# Exploring a nanobody interface, swap by swap

The target is a putative copper-binding protein from Actinomadura.

Target sequence: MAGAVLLAAGALLPVRTVDAAHASVSPSPHSTSPSHQSGSPSAQAKTVTATLTDNSMQLSTTTFMAGEYSFAVKNTGKSSHALAVSGPGISGTKQTKTLSPGSTADLKVTLKSGTYKLWSPTDNDQAQGLKKEITVSG

Starting nanobody, numbered sequentially along its chain: EVQLVESGGGVVQPGGSLRLSCVASRITVSDSDMAWYRQTPGNQRDWLATIDTDGDLYYADSVKGRFTVSRDNAKNTVYLQMNSLRPEDTALYYCRDNDYDYWGQGTLVTVSS

Backbone model:
């Protein structure tokens, strides 16, 4: 039921997430990025690794709060891939360039509360499983 | 445990047809993007076809026009109809739940003259 209609506000639809057990309400230590003083450019973007294989997209976290993010995208497959993101607050689509095997890129996005679609727009990558849906809180 | 069980493989002459079946248990095939792959020895698995949760169909260029993916929700089964088979279609064929990365054990198709 990957396309199950979301009727529960703020709940992840569990059909496809294997990580229904988020770390409990205990706050995991968010990396307190060492925000220096004033003048530090510290809307400290949280880094999320997005690993693209030829048949999967793996994200380093399943829990997202509103804020600035840098997706560190690495193509570990044998074909070219890219990361695209759409959702609340993004006009159209924001994406990396096409990444050859072994290449990396950063994709900086500001995430607002809501549901985002992440996918690889190259060839038939979505049909090969290179897609995720994430829900952002806060 | 989730199981995907492929069947319908066998030996066929070039130009022939086979229909593969993938029966799923403990998942519902209409709730995931379901796909077919094939693998020859020493190579990675090649994607062939996907039927998504909306019923939209996607094909690799190498099989478009010859292969058709479909599903029967009442039987919880995904099919791959393979027509105009060629010797290069000889491979182990796998069914996959792309959303959860479950794989079947494969069914062997041999196309030989």
């Amino acid at each position: 039921m990957a396309g199950a209609v979301l009727l529960a506000a703020g709940a992840l639809l569990p059909v496809r997430t294997v990580d229904a057990a988020h770390a409990s309400v205990s706050p995991s230590p968010h990396s307190t990025s060492p925000s220096h003083q004033s003048g530090s450019p510290s809307a400290q973007a949280k880094t999320v690794t997005a690993t693209l294989t030829d048949n999967s997209m793996q994200l380093s976290t399943t829990t997202f709060m509103a804020g600035e993010y840098s997706f560190a995208v690495k193509n570990t497959g044998k074909s070219s891939h890219a990361l695209a993101v759409s959702g609340p607050g993004i006009s159209g689509t924001k994406q990396t360039k096409t990444l050859s095997p072994g290449s990396t890129a950063d994709l900086k996005v500001t995430l607002k509360s809501g549901t985002y679609k992440l996918w690889s727009p190259t060839d038939n990558d979505q049909a090969q499983g290179l897609k995720k849906e994430i829900t952002v809180s806060g | 445990e989730v199981q995907l069980v492929e069947s319908g493989g066998g030996v066929v002459q070039p130009g022939g047809s086979l229909r593969l079946s993938c029966v799923a248990s403990r998942i519902t095939v209409s709730d995931s993007d379901m796909a077919w792959y094939r693998q020859t020895p020493g190579n990675q698995r090649d994607w062939l076809a996907t039927i998504d949760t909306d019923g939209d169909l996607y094909y690799a260029d190498s099989v478009k026009g010859r292969f058709t993916v479909s599903r029967d929700n009442a039987k919880n089964t995904v099919y791959l109809q393979m027509n105009s088979l060629r010797p290069e279609d000889t491979a182990l064929y796998y069914c996959r739940d792309n959303d959860y990365d479950y794989w079947g054990q494969g069914t062997l198709v041999t196309v030989s003259s």

Every structure and binding outcome here is computed, and none has been checked by experiment.

## Candidate 1

Could R96L and Y100G cost the binder some of its grip?

Prediction: Yes, the grip loosens sharply.

In the starting design, our first incumbent, CDR3 residue R96 hydrogen-bonds to the backbone of target N55 and Q128, while binder Y100 has no lasting contact. The candidate cannot be placed reliably on the target. Leucine's inability to make those bonds is a plausible cause, though glycine may also loosen the loop.

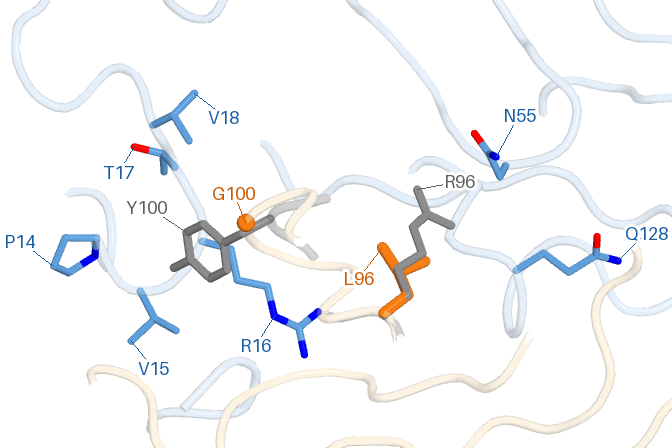
R96L and Y100G overlaid on the incumbent's pose, with old side chains gray, new ones orange, and target residues, including N55 and Q128, blue. Dashes in these pictures mark polar contacts in a single prediction; the text counts only contacts that most of the models share.

## Candidate 2

What happens to binding with S32H and D33Y?

Prediction: Binding drops steeply.

In CDR1, D33 forms a salt bridge with target K131, while binder S32 has no steady partner. Tyrosine removes the negative charge, which may explain why no dependable pose emerges, but neither swap is tested alone.

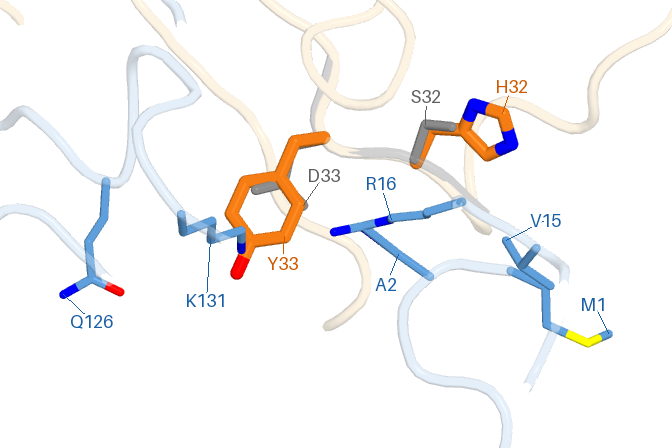
S32H and D33Y overlaid on the incumbent's pose, with target residues including Q126 and K131.

## Candidate 3

Where do Y58H and D99S belong: stronger binder, weaker binder or no change?

Prediction: Weaker binder.

The incumbent's Y58, in CDR2, rests against target A127, and its D99 grazes target K131. After the swaps, the pose is uncertain. Histidine's smaller, more polar ring may cover alanine's methyl group less well, although D99S could contribute.

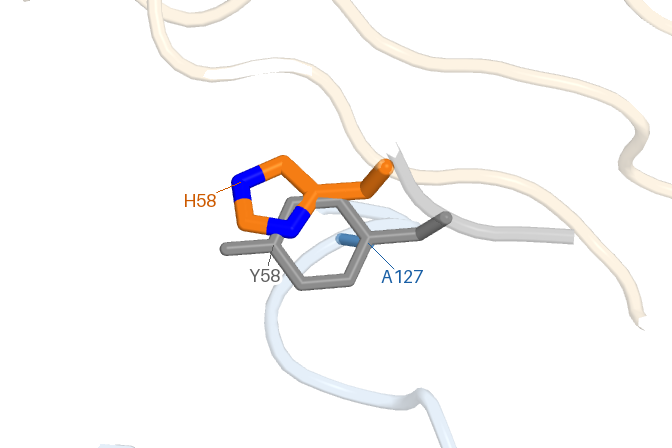
Y58H beside target A127.

## Candidate 4

Are T28I and D99N favorable or unfavorable for binding?

Prediction: Favorable. Both swaps enter the incumbent.

Binder position 28 has no stable contact before or after. At position 99, a glancing contact with target K131 gives way to one with K132. These contacts do not explain the gain.

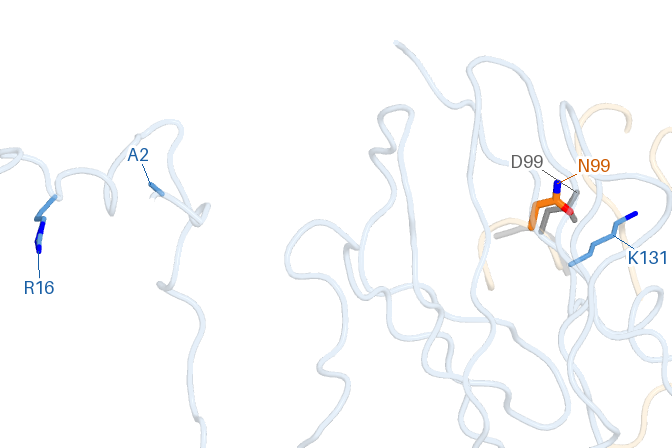
D99N with target A2, R16 and K131.

## Candidate 5

Could T50S give the binder a tighter hold?

Prediction: No, a much looser hold.

Binder T50 hydrogen-bonds to the backbone of target A127 and also nestles against that residue. Serine keeps the hydroxyl but lacks the methyl group, and no convincing pose remains. This lone swap suggests that the methyl supplies packing or holds the hydroxyl in position.

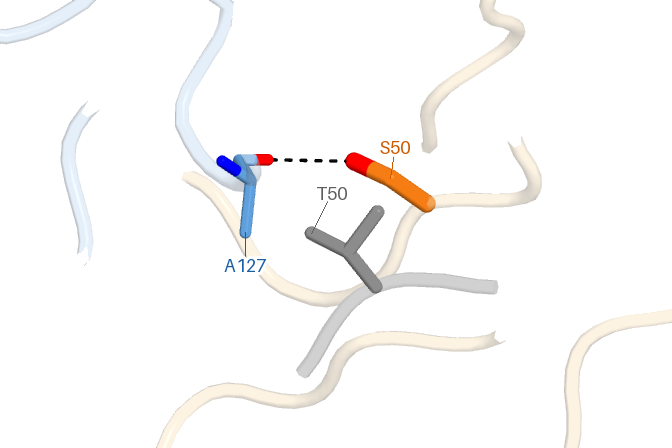
T50S beside target A127.

## Candidate 6

Should a binder with S32Y and N98F be a priority to make?

Prediction: No, binding falls substantially.

Binder N98 hydrogen-bonds to the backbone of target A127 and lies against G129; binder S32 has no regular contact. The candidate's placement is unreliable. Phenylalanine may be too bulky so near the target backbone, though S32Y could also be responsible.

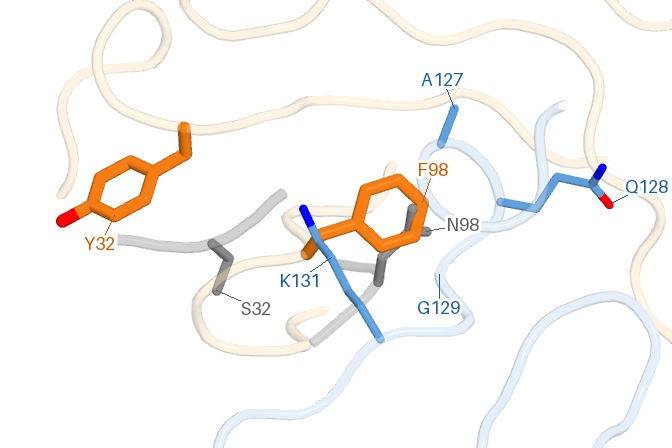
S32Y and N98F with target A127, Q128, G129 and K131.

## Candidate 7

Could T50R and N99L weaken the binder's grip?

Prediction: Yes, the grip loosens greatly.

The swaps replace binder T50, fitted against target A127, and binder N99, which brushes target K132. No clear binding arrangement survives. A long, charged arginine probably suits threonine's small space poorly, but its effect cannot be separated from leucine's.

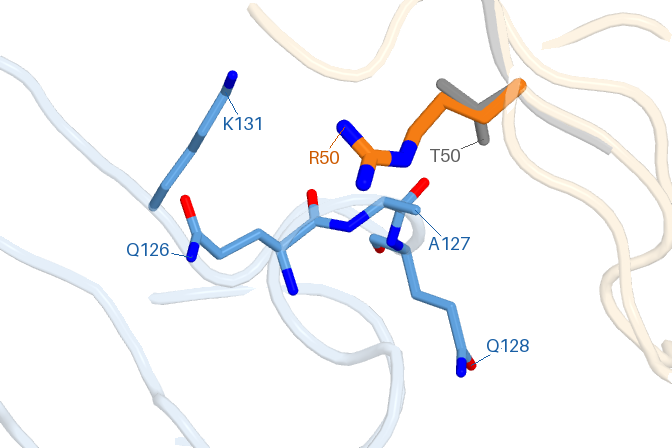
T50R overlaid on the incumbent's pose, with target Q126, A127, Q128 and K131.

## Candidate 8

How does binding respond to D33S and Y58F?

Prediction: Binding decreases sharply.

Serine cannot reproduce binder D33's salt bridge to target K131, and phenylalanine removes the hydroxyl from the ring beside target A127. With the new pose in doubt, the lost charge is a likely but unproven cause.

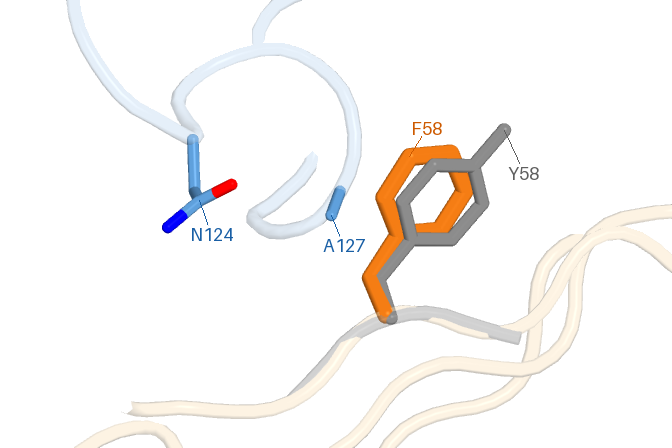
Y58F overlaid on the incumbent's pose, with target N124 and A127.

## Candidate 9

Does N98I make a stronger binder, a weaker binder or no difference?

Prediction: A much stronger binder, and the new incumbent.

Isoleucine gives up asparagine's hydrogen bond to target A127, keeps the packing at G129 and adds packing against K131. Its branched hydrocarbon plausibly suits glycine's exposed surface and lysine's nonpolar stem.

Elsewhere, the backbone of binder R45 gains a hydrogen bond to target N55. Binder Q44 loses contact with target K78, and binder R96 loses its packing against target N55 and its bond to Q128. A better overall fit seems to outweigh these losses.

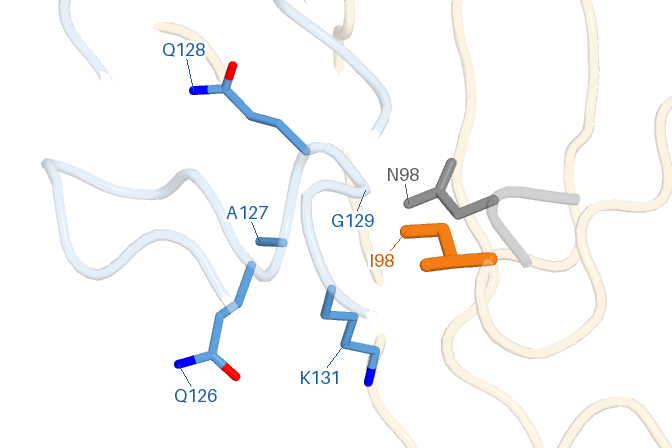
N98I with target Q126, A127, Q128, G129 and K131.

## Candidate 10

Is the pairing of I98V and N99H favorable or unfavorable?

Prediction: Strongly unfavorable.

Where binder I98 presses against target G129 and K131, valine only skims A127, Q128 and G129. Binder H99 loses asparagine's light touch on target K131. Hydrogen bonds from binder R45 and W47 also disappear, although R96 regains its bond to target Q128. Valine may simply be too short, with histidine's share unclear.

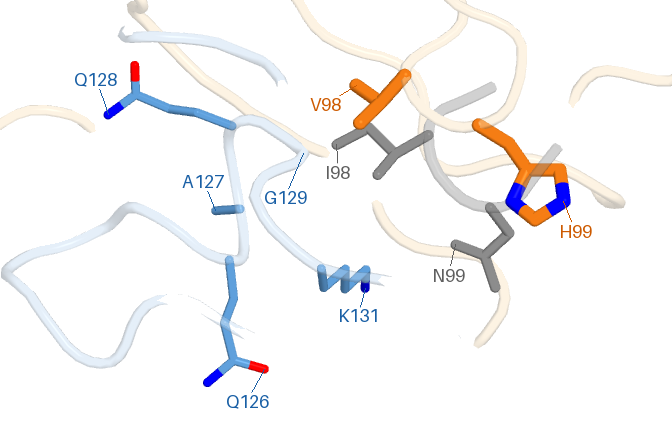
I98V and N99H with target residues including G129 and K131.

## Candidate 11

Could D33E and T50L tighten the binder's hold?

Prediction: No, the hold is far looser.

Glutamate keeps the charge that binder D33 offers target K131 but moves it farther out. Leucine lacks the hydroxyl that binder T50 offers target A127. Either change could explain the absence of a trustworthy pose.

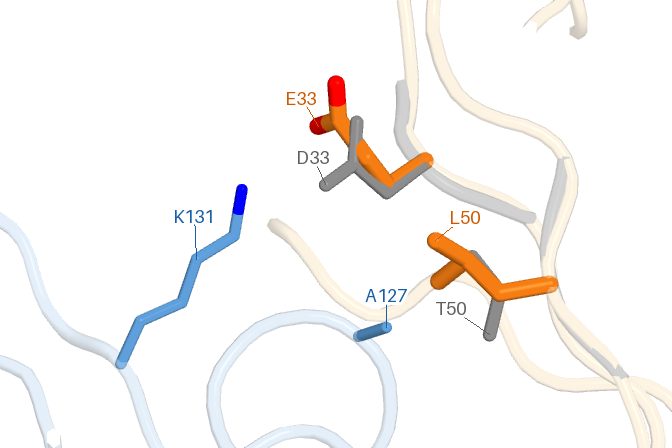
D33E and T50L overlaid on the incumbent's pose, with target A127 and K131.

## Candidate 12

Does a binder carrying D56K and Y100N deserve priority?

Prediction: Yes, binding rises. This becomes the incumbent.

Neither binder position holds a steady target contact before or after, so direct contacts leave the gain unexplained. A shift in overall charge or loop shape is possible.

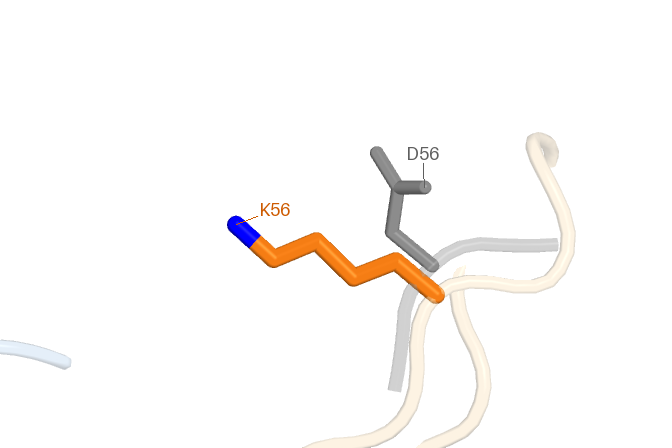
D56K, with no target residue close enough to draw.

## Candidate 13

Might Y58S and I98M cost the binder some grip?

Prediction: Yes, a great deal of it.

In the incumbent, Y58 covers target A127, and I98 meets target G129 and K131. Serine removes the ring, while methionine replaces a compact branch with a flexible chain. Both could undermine packing, but the pose is too uncertain to tell.

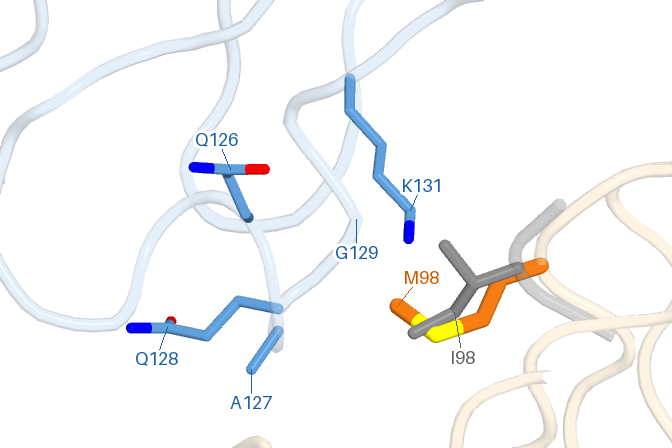
I98M with target residues including A127, G129 and K131.

## Candidate 14

What happens to binding when N99Y and D101E go in?

Prediction: Binding decreases greatly.

In this incumbent, N99 hydrogen-bonds to target K131, and D101 forms a salt bridge with target K132. Glutamate preserves the bridge, but tyrosine finds no lasting partner. Binder R96 regains its bond to target Q128. The lost bond to K131 points toward N99Y, without clearing the longer glutamate.

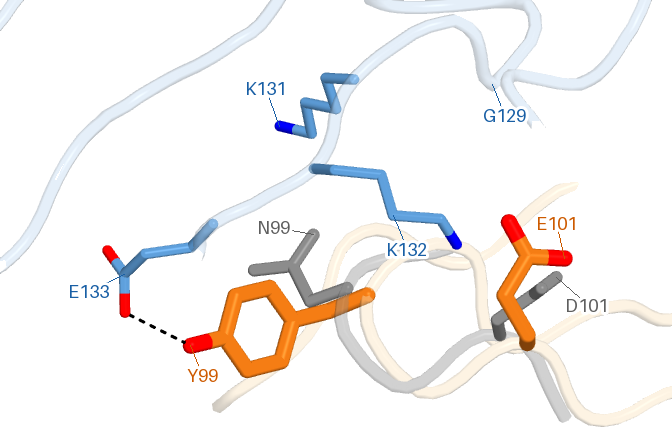
N99Y and D101E with target G129, K131, K132 and E133.

## Candidate 15

Which bin fits Y58N with I98L: stronger, weaker or unchanged?

Prediction: A much weaker binder.

Binder N58 still contacts target A127. Binder L98 packs against target A127 and G129 but misses K131, and binder Y37 loses its packing against target N55. Leucine matches isoleucine in size, so the branch position may matter, as may the missing tyrosine ring.

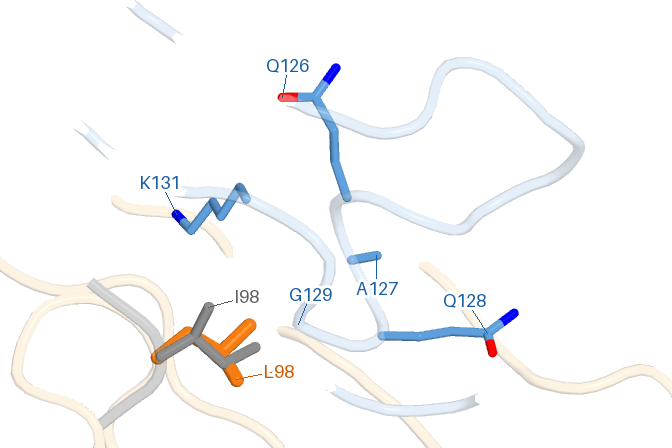
I98L with target residues including A127, G129 and K131.

## Candidate 16

Are D33L and D101H favorable or unfavorable together?

Prediction: Highly unfavorable.

Binder D33 and D101 pair with target K131 and K132, respectively. Neither replacement is negatively charged, and the candidate has no well-defined pose. Lost charge pairing is the natural inference, though each swap's share is unknown.

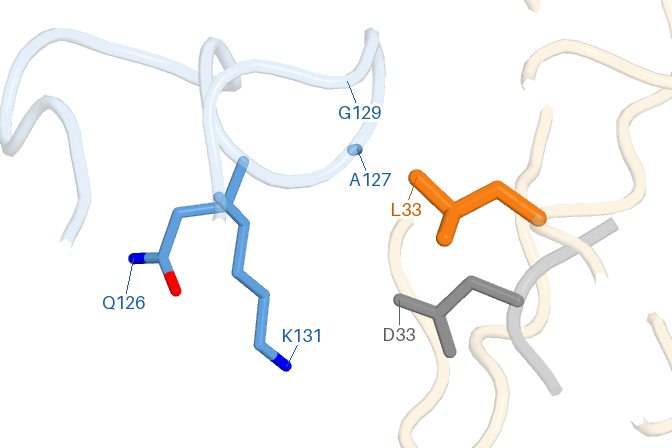
D33L with target Q126, A127, G129 and K131.

## Candidate 17

Could I98V alone give a tighter hold?

Prediction: No, a far looser hold.

Valine again loses target K131 and only brushes A127, Q128 and G129. Binder R45 loses its bond to target N55, and binder W47 trades its bond and packing at target A127 for packing at N124. Binder R96's bond to target Q128 returns. Removing a single carbon thus appears sufficient to unsettle the wider interface.

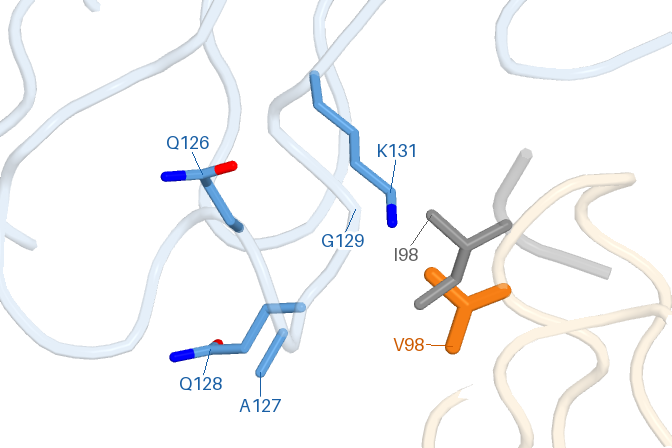
I98V with target Q126, A127, Q128, G129 and K131.

## The final design

Candidate 12 is the best overall, carrying T28I, D56K, N98I, D99N and Y100N. It has a confidently modelled interface and is predicted to bind far better than the start.

Final sequence: EVQLVESGGGVVQPGGSLRLSCVASRIIVSDSDMAWYRQTPGNQRDWLATIDTDGKLYYADSVKGRFTVSRDNAKNTVYLQMNSLRPEDTALYYCRDINNDYWGQGTLVTVSS

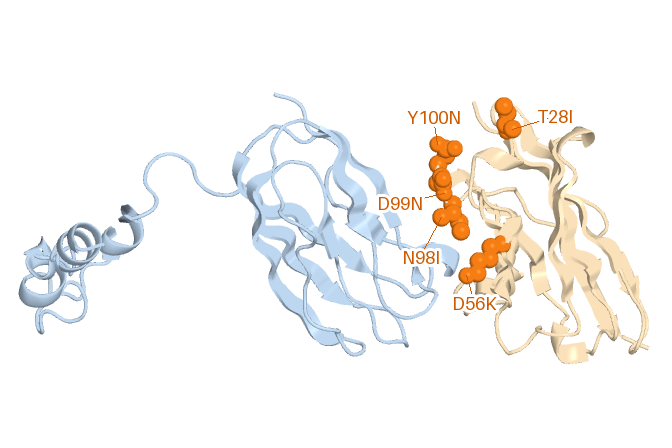
The final complex, with the target pale blue, the binder pale orange, and side chains that differ from the start as orange spheres.

## What this target wants

The predictions favor close packing along the target's A127–G129 stretch. Isoleucine at binder position 98 beats both asparagine and valine, and threonine at 50 beats serine, all in single swaps. Tyrosine at 58 also looks worth keeping, though it is only changed alongside other residues.

For the target's lysines, the predictions favor acidic and small polar partners: binder D33 and N99 for K131, and binder D101 for K132. This evidence also comes from paired swaps.

Binder R96 hydrogen-bonds to the backbone of target N55. Framework residues Y37, Q44, R45 and W47, never varied here, complete the modelled interface across target D54, N55, A127 and Q128.

The predictions argue against removing the acids at binder positions 33 and 101, replacing R96, putting bulky residues at 99, or assuming that a similar side chain can stand in for T50 or I98.